# Side-chain replacements in a minibinder against UPF0102 protein A2278_06070

The starting design is a 65-residue minibinder that lays two helices against the bacterial UPF0102 protein A2278_06070. All structures and binding effects described here are computed, not measured.

Target sequence: MPDTRGVGGLGEKIASDFLKKSGYRVIEKNFRSRYGEIDIIALDGQDIVFVEVKLRNNLSFGSGREAVSPAKQLRIIKSAVDYIKKKSLEGRNVRFDVIEVCGRRDTVEHIKSAFGSSRLYTL

Starting binder: NSDDAHDTREEIIRLGIELHEQIIQLAKDAGDPARRTGDLEEFAARLRLIATLANLLAGILRNAA

Predicted starting complex, target first:
């Protein structure tokens, strides 16, 4: 929804708050590069974590359709490399996570290291 | 869409070439006495970053096939 910040923004706020409560330090939101966008960038101790937020109305969608597409994963990775270089963060370990937010109950599922695996979130 | 899969595969190859060049540059830096006095932990961290990115690209390629 390009002209509606409430829907996308609410899911990102819920994910950001969840990360902060989990001990992460959120350092950037909605980072844009020439390659694409990263919803949340956070620190988990020494790790820099790039987070894609997915909004779901129902957690029963266990099919493979809710994964982040390979093309989108690649755009996020390219944007992350750009961010790492811009902020001189090459000394940190890097992780790519997905946070699924169910709008009906404000429930959160945090899938760590979601990119590049053979799990559903790599389709 | 076969056009999207083809574009993704070509981009993975391009990024793989760039990562390979970064590995070569790190090896040159480690072998250069003027640059080798740097922090060995920093070099190791850069190698781990490259390995992480290579692993991610390999996984994406497998899933795009």
């Amino acid at each position: 929804m390009p002209d509606t910040r409430g829907v996308g923004g609410l899911g990102e706020k819920i994910a950001s708050d969840f990360l902060k409560k989990s001990g992460y330090r959120v350092i950037e939101k909605n980072f844009r590069s020439r390659y694409g966008e990263i919803d949340i960038i956070a620190l988990d101790g020494q790790d820099i974590v790039f987070v894609e937020v997915k909004l779901r109305n129902n957690l029963s969608f266990g099919s493979g359709r809710e994964a982040v597409s390979p093309a989108k994963q690649l755009r996020i990775i390219k944007s992350a490399v750009d961010y790492i270089k811009k902020k001189s963060l090459e000394g940190r370990n890097v992780r790519f996570d997905v946070i699924e937010v169910c709008g009906r109950r404000d429930t959160v599922e945090h899938i760590k290291s979601a990119f590049g695996s053979s799990r559903l979130y790599t389709l | 869409n076969s056009d999207d899969a083809h574009d993704t595969r070509e981009e993975i190859i391009r990024l793989g070439i760039e990562l390979h060049e970064q590995i070569i540059q790190l090896a040159k830096d480690a072998g250069d006495p003027a640059r080798r006095t740097g922090d060995l932990e920093e070099f190791a961290a850069r190698l781990r970053l490259i390995a992480t990115l290579a692993n991610l690209l390999a996984g994406i390629l497998r899933n795009a096939a």

On the binder's first helix, Glu11, Ile12 and Leu15 meet target Leu74, and Glu11 forms a salt bridge with target Lys78. The second helix presents Leu49, Leu53, Leu56 and Ile60 to a largely nonpolar surface that includes target Pro70, Ile77, Val81, Ile84, Val94 and Phe96. Every replacement is in the binder, and each mutant is built from and compared with the template, the best design so far.

## 1. Glu18 to Met and Gly59 to Pro

With Glu18 to Met and Gly59 to Pro, predicted binding is far weaker than the template's. Glu18 has no steady target contact, Gly59 only grazes target Gly116, and the mutant cannot be placed reliably. Proline may disrupt the second helix, although its effect is not isolated.

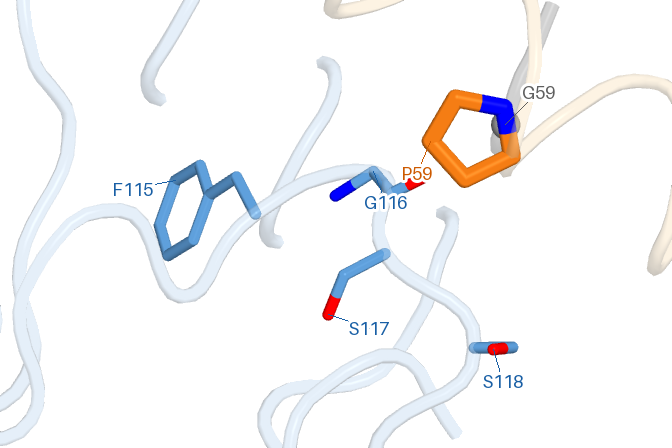
Gly59 to Pro, overlaid on the template's pose near target Phe115, Gly116 and Ser117, with the old side chain gray, the new one orange and target residues blue. Here and below, any dashes link polar atoms that lie close in one sampled model; the description keeps to bonds found in a majority of the models.

## 2. Leu49 to Val and Ile60 to Met

Predicted affinity after Leu49 to Val and Ile60 to Met stands far below the template's. Leu49 touches target Ile84, Glu90 and Val94, while Ile60 meets target Pro70 and Gln73. No dependable binding mode remains. Valine's shorter reach or methionine's flexibility could be responsible.

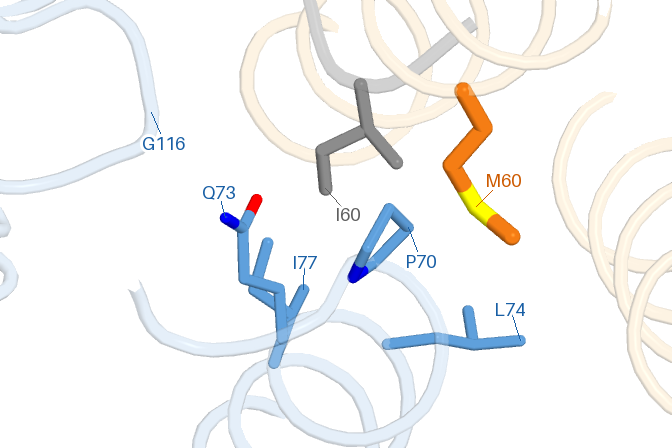
Ile60 to Met beside target Pro70, Gln73 and Leu74.

## 3. Ala45 to Gly and Leu53 to Arg

Modelled binding deteriorates sharply after Ala45 to Gly and Leu53 to Arg. Ala45 rests on target Gly91 and Leu53 on target Val81, whereas the mutant's position is uncertain. A charge forced against nonpolar Val81 is a plausible cause, though the replacements are not separated.

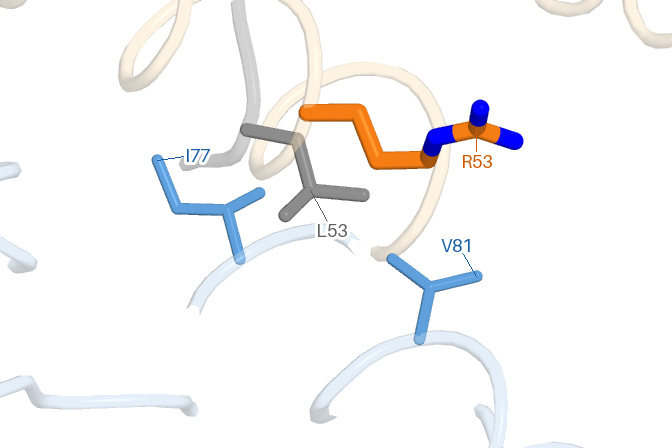
Leu53 to Arg beside target Ile77 and Val81.

## 4. Thr8 to Val

With Thr8 to Val in place, the binder is predicted to underperform the template badly. Thr8 lies in a loop against target Pro70, and the mutant finds no settled pose. Valine is similar in size but lacks the hydroxyl; the contacts do not explain so large a loss.

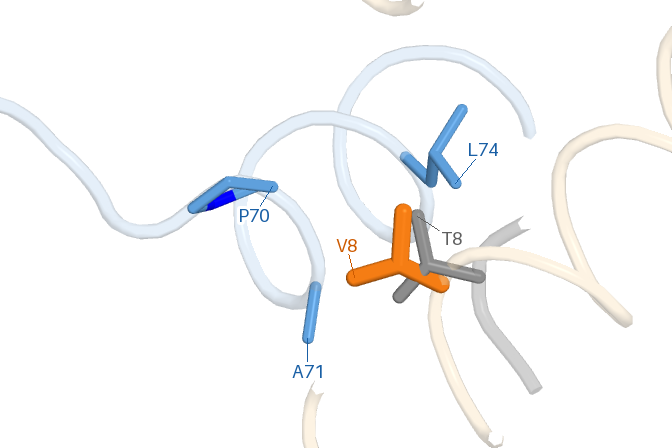
Thr8 to Val beside target Pro70, Ala71 and Leu74.

## 5. Arg62 to Ala

Arg62 to Ala leaves a much weaker predicted binder. The arginine only brushes target Gly116, yet without it the complex is poorly defined. That marginal contact does not account for the result.

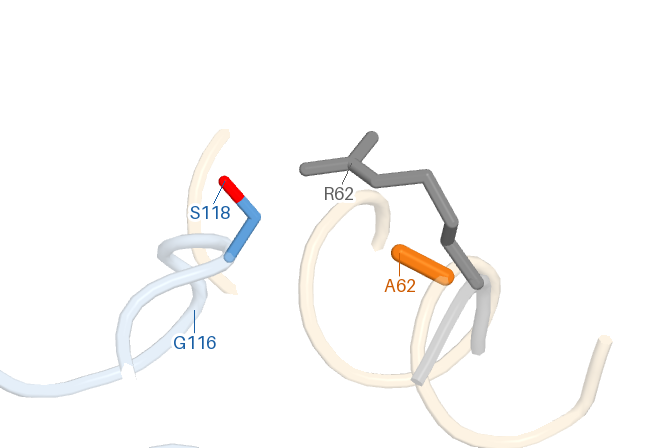
Arg62 to Ala, overlaid on the template's pose near target Gly116 and Ser118.

## 6. Arg46 to Leu and Arg48 to Ala

The mutant combining Arg46 to Leu and Arg48 to Ala has far weaker computed binding than the template. Arg46 skims target Glu90, and Arg48 hydrogen-bonds to target Asn93. The mutant has no trustworthy placement, perhaps because neither new side chain can make polar contacts.

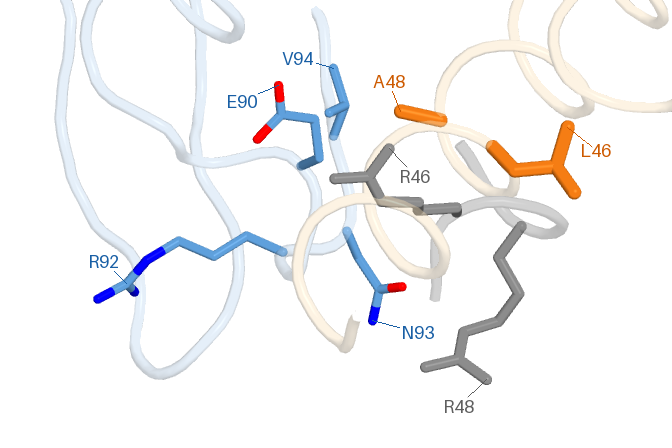
Arg46 to Leu and Arg48 to Ala, overlaid on the template's pose near target Glu90 and Asn93.

## 7. Ile60 to Leu

Predicted affinity after Ile60 to Leu stands far above the template's. Leucine keeps the contacts with target Pro70 and Gln73 and adds Leu74. Branching farther from the backbone, it probably fits this surface better, and it also suits a helix.

The pose shifts: binder Glu11 leaves target Leu74 and Lys78 for a salt bridge with Arg75. Binder Ile12 takes over from Thr8 against target Pro70, and binder Leu15 reaches target Ala71. This mutant becomes the template.

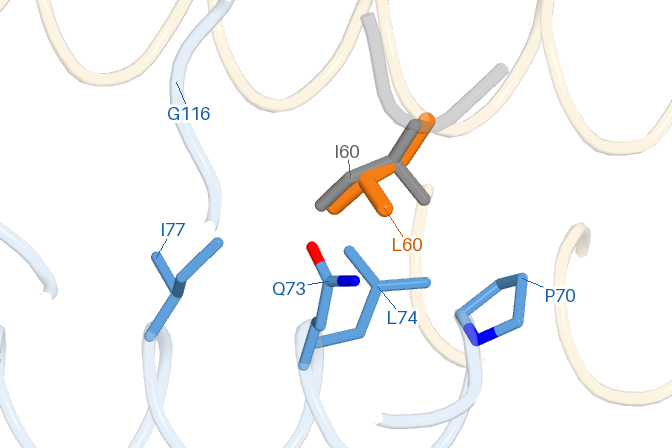
Ile60 to Leu beside target Pro70, Gln73 and Leu74.

## 8. Leu60 to Glu

Modelled binding deteriorates greatly after Leu60 to Glu. The leucine's fit against target Pro70, Gln73 and Leu74 gives way to an unresolved pose. A carboxylate here would probably shed water without gaining a charged partner.

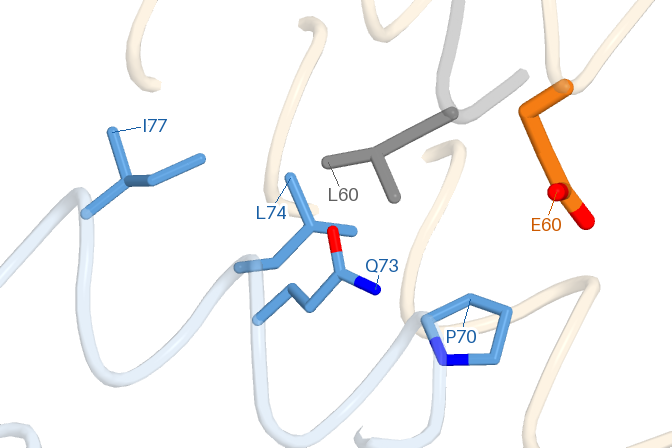
Leu60 to Glu, overlaid on the template's pose near target Pro70, Gln73 and Leu74.

## 9. Gly16 to Tyr and Leu53 to Ile

With Gly16 to Tyr and Leu53 to Ile, the binder is expected to fall far short of the template. Gly16 scarcely meets target Leu74, whereas Tyr16 reaches Leu120. Ile53 keeps target Val81 and adds Ile77. However, the pose shifts, breaking the bridge from binder Glu11 to target Arg75 and the first helix's contacts with target Pro70 and Ala71. The added contacts apparently do not compensate.

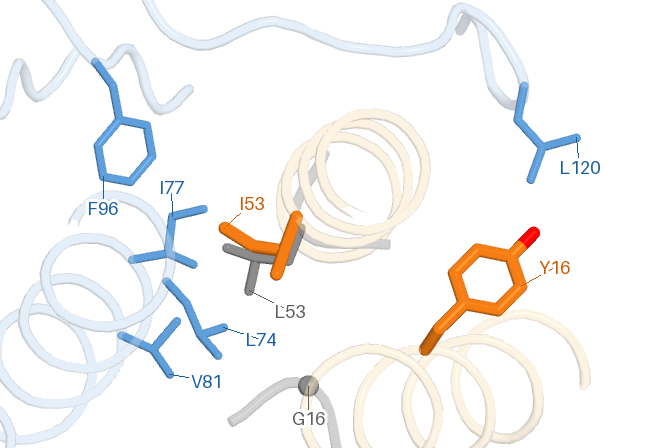
Gly16 to Tyr and Leu53 to Ile among target Leu74, Ile77, Val81 and Leu120.

## 10. Leu57 to Phe

Leu57 to Phe leaves a weaker predicted binder. Leucine makes only glancing contact with target Leu74, while phenylalanine presses against it. The contacts alone do not explain the decline, though the ring may crowd its surroundings.

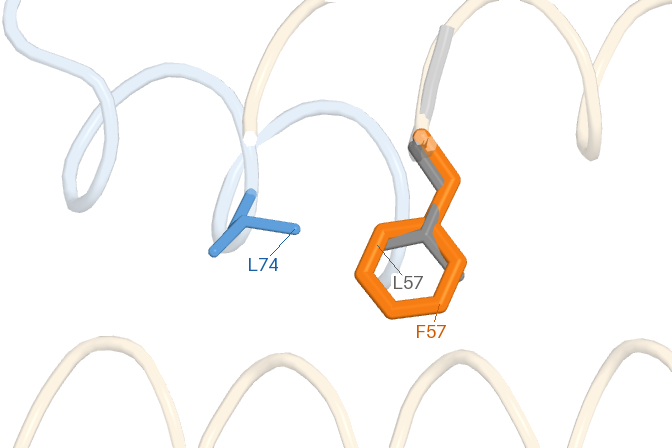
Leu57 to Phe beside target Leu74.

## 11. Arg48 to Trp

For the Arg48 to Trp mutant, computed binding is much weaker than the template's. Arg48 lies only loosely against target Asn93 in this template, and the mutant cannot be positioned with confidence. A rigid, bulky ring may be ill suited to this polar edge.

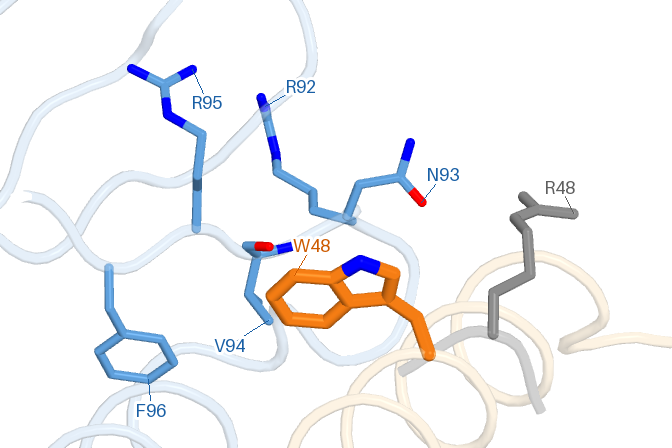
Arg48 to Trp, overlaid on the template's pose near target Arg92, Asn93 and Val94.

## 12. Ile12 to Tyr

Predicted affinity after Ile12 to Tyr stands far below the template's. Tyrosine retains target Pro70 and adds Leu74, which binder Leu19 now also touches. These gains do not explain the loss; the larger side chain may simply fit less comfortably.

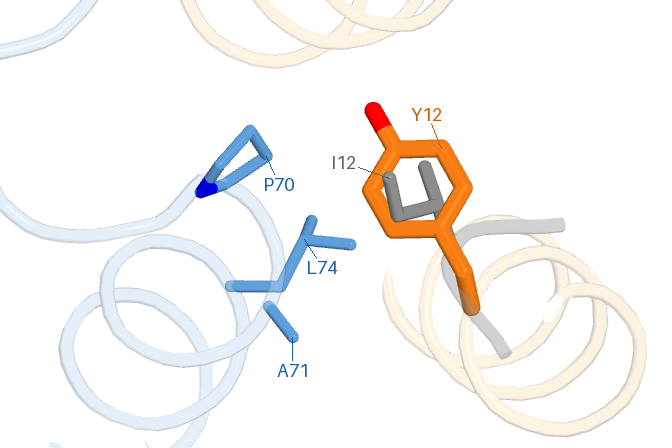
Ile12 to Tyr beside target Pro70, Ala71 and Leu74.

## 13. Glu11 to Arg and Leu15 to Val

Modelled binding drops steeply after Glu11 to Arg and Leu15 to Val. The salt bridge to target Arg75 disappears, and Arg11 finds no steady partner. Val15 keeps target Leu74 but loses Ala71 and Arg75. Both charge reversal near a basic surface and shorter reach may contribute.

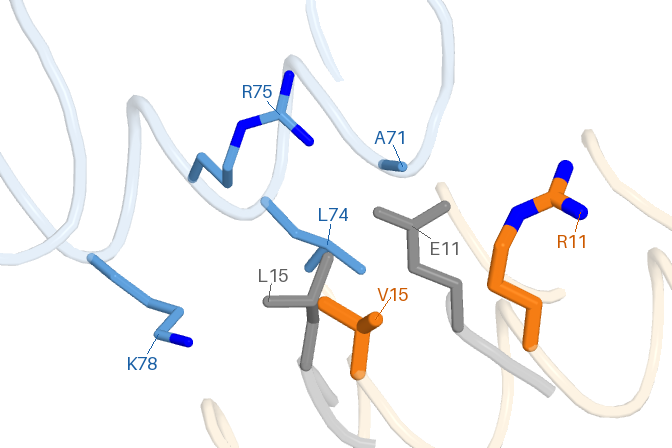
Glu11 to Arg and Leu15 to Val beside target Ala71, Leu74, Arg75 and Lys78.

## 14. Leu49 to Ser

With Leu49 to Ser in place, the binder is predicted to trail the template by a wide margin. Leucine spans target Ile84, Glu90 and Val94, and serine yields no convincing complex. This single replacement suggests that the site needs nonpolar bulk, consistent with the earlier Val49 mutant.

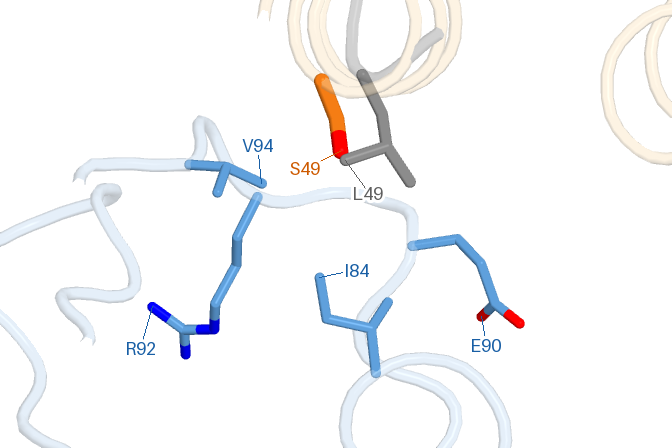
Leu49 to Ser beside target Ile84, Glu90 and Val94.

## 15. Leu57 to Asn

Leu57 to Asn leaves a binder predicted to be about equally good, and the template is retained. Both side chains merely graze target Leu74. This peripheral position seems to tolerate polarity better than added bulk.

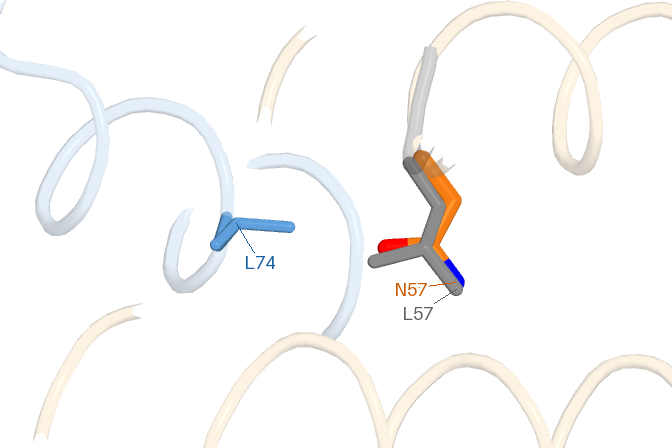
Leu57 to Asn beside target Leu74.

## 16. Leu26 to Glu and Arg46 to Tyr

The mutant carrying Leu26 to Glu and Arg46 to Tyr has far weaker computed binding than the template. Leu26 lies against target Val81 and Lys85, and Arg46 against Glu90; the mutant's pose is indeterminate. Either lost nonpolar cover or removal of a positive charge beside Glu90 could matter.

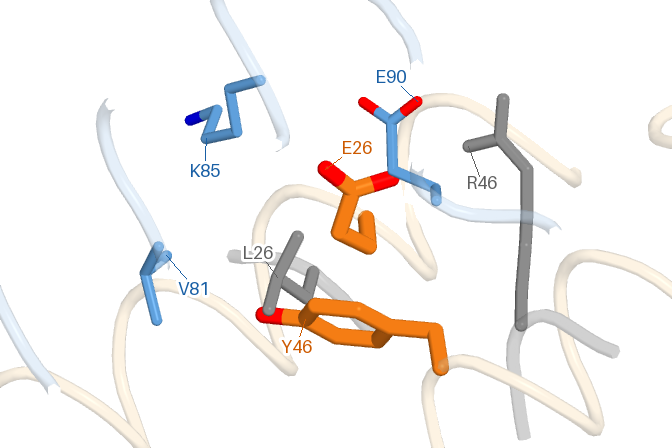
Leu26 to Glu and Arg46 to Tyr, overlaid on the template's pose near target Val81, Lys85 and Glu90.

## 17. Leu15 to Phe

Predicted affinity after Leu15 to Phe stands far below the template's. Phenylalanine keeps target Leu74 but trades Ala71 and Arg75 for Lys78. The pose shifts, separating binder Ile12 from target Pro70 and breaking the salt bridges from binder Glu11 and Glu18 to target Arg75 and Lys78, respectively. The ring probably displaces the first helix.

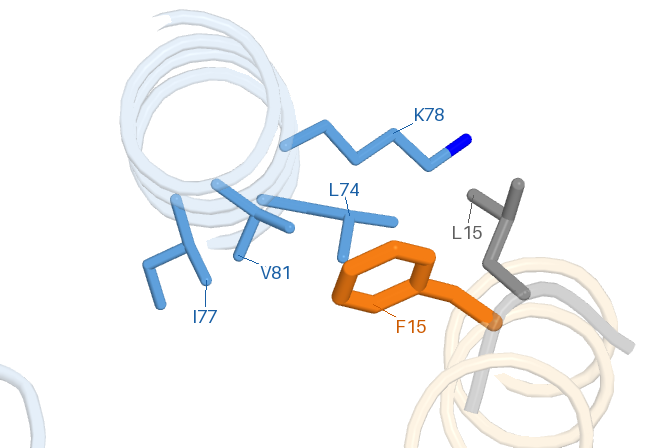
Leu15 to Phe, with the template overlaid on the mutant's pose, near target Leu74, Ile77 and Lys78.

## 18. Leu15 to Glu and Ala45 to Gly

Modelled binding improves after Leu15 to Glu and Ala45 to Gly, and both are carried forward. Glu15 gives up target Ala71 but still lies against Leu74 and Arg75, and it forms salt bridges with Arg75 and Lys78. Gly45 only skims target Glu90 and Gly91, loosening alanine's contact with Gly91. Binder Gln22 gains a hydrogen bond to target Asp82, while binder Leu26 releases target Val81. The new bridges plausibly drive the gain, but neither replacement is tested alone.

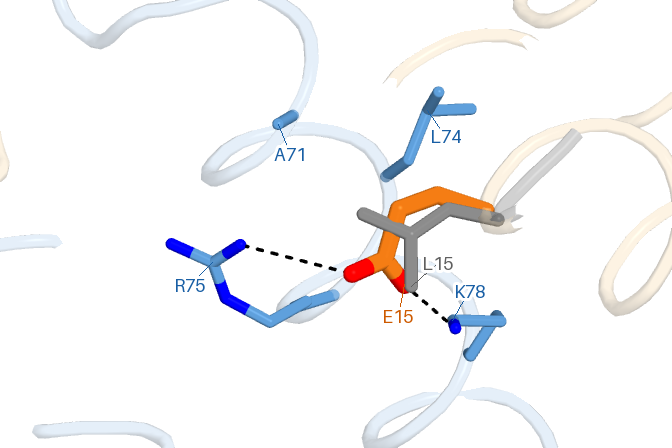
Leu15 to Glu beside target Ala71, Leu74, Arg75 and Lys78.

## The final design and what the target favors

The best design overall is mutant 18, which differs from the start by Leu15 to Glu, Ala45 to Gly and Ile60 to Leu. Its predicted binding is far stronger than the starting design's, and its interface is modelled with confidence.

Final binder: NSDDAHDTREEIIREGIELHEQIIQLAKDAGDPARRTGDLEEFAGRLRLIATLANLLAGLLRNAA

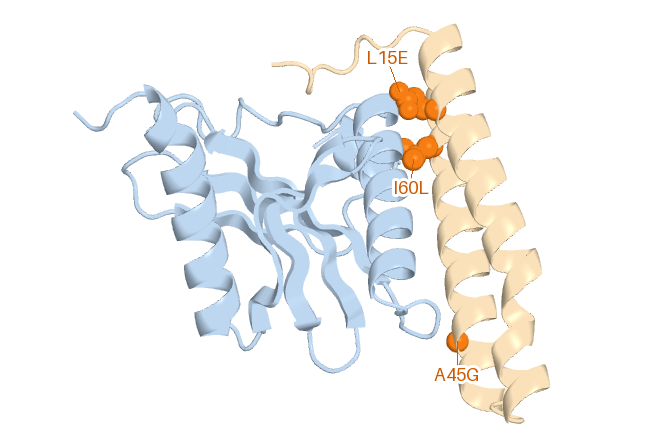
The final complex, with the target pale blue, the binder pale orange and side chains that differ from the start shown as orange spheres.

The predictions favor a row of leucines on the binder's second helix. Leu49 covers target Ile84 and Val94, Leu53 meets Val81, and Leu60 fits against Pro70, Gln73 and Leu74. Leu60 has the clearest support, since it alone produces a large predicted gain. Leu56, though never varied, completes the row against target Ile77, Phe96 and Phe115.

On the first helix, they favor Ile12 against target Pro70, with glutamates at 11, 15 and 18 facing target Arg75 and Lys78. At the polar edge, binder Arg46 pairs with target Glu90, and binder Arg48 hydrogen-bonds to target Asn93. Binder Thr8 and Arg62 also seem worth keeping, for reasons the contacts do not reveal.

The predictions disfavor a charged or small polar side chain in the leucine row, aromatic rings at binder positions 12, 15, 48 and 57, and replacements that pull the first helix away from its salt bridges, even when they add contacts elsewhere.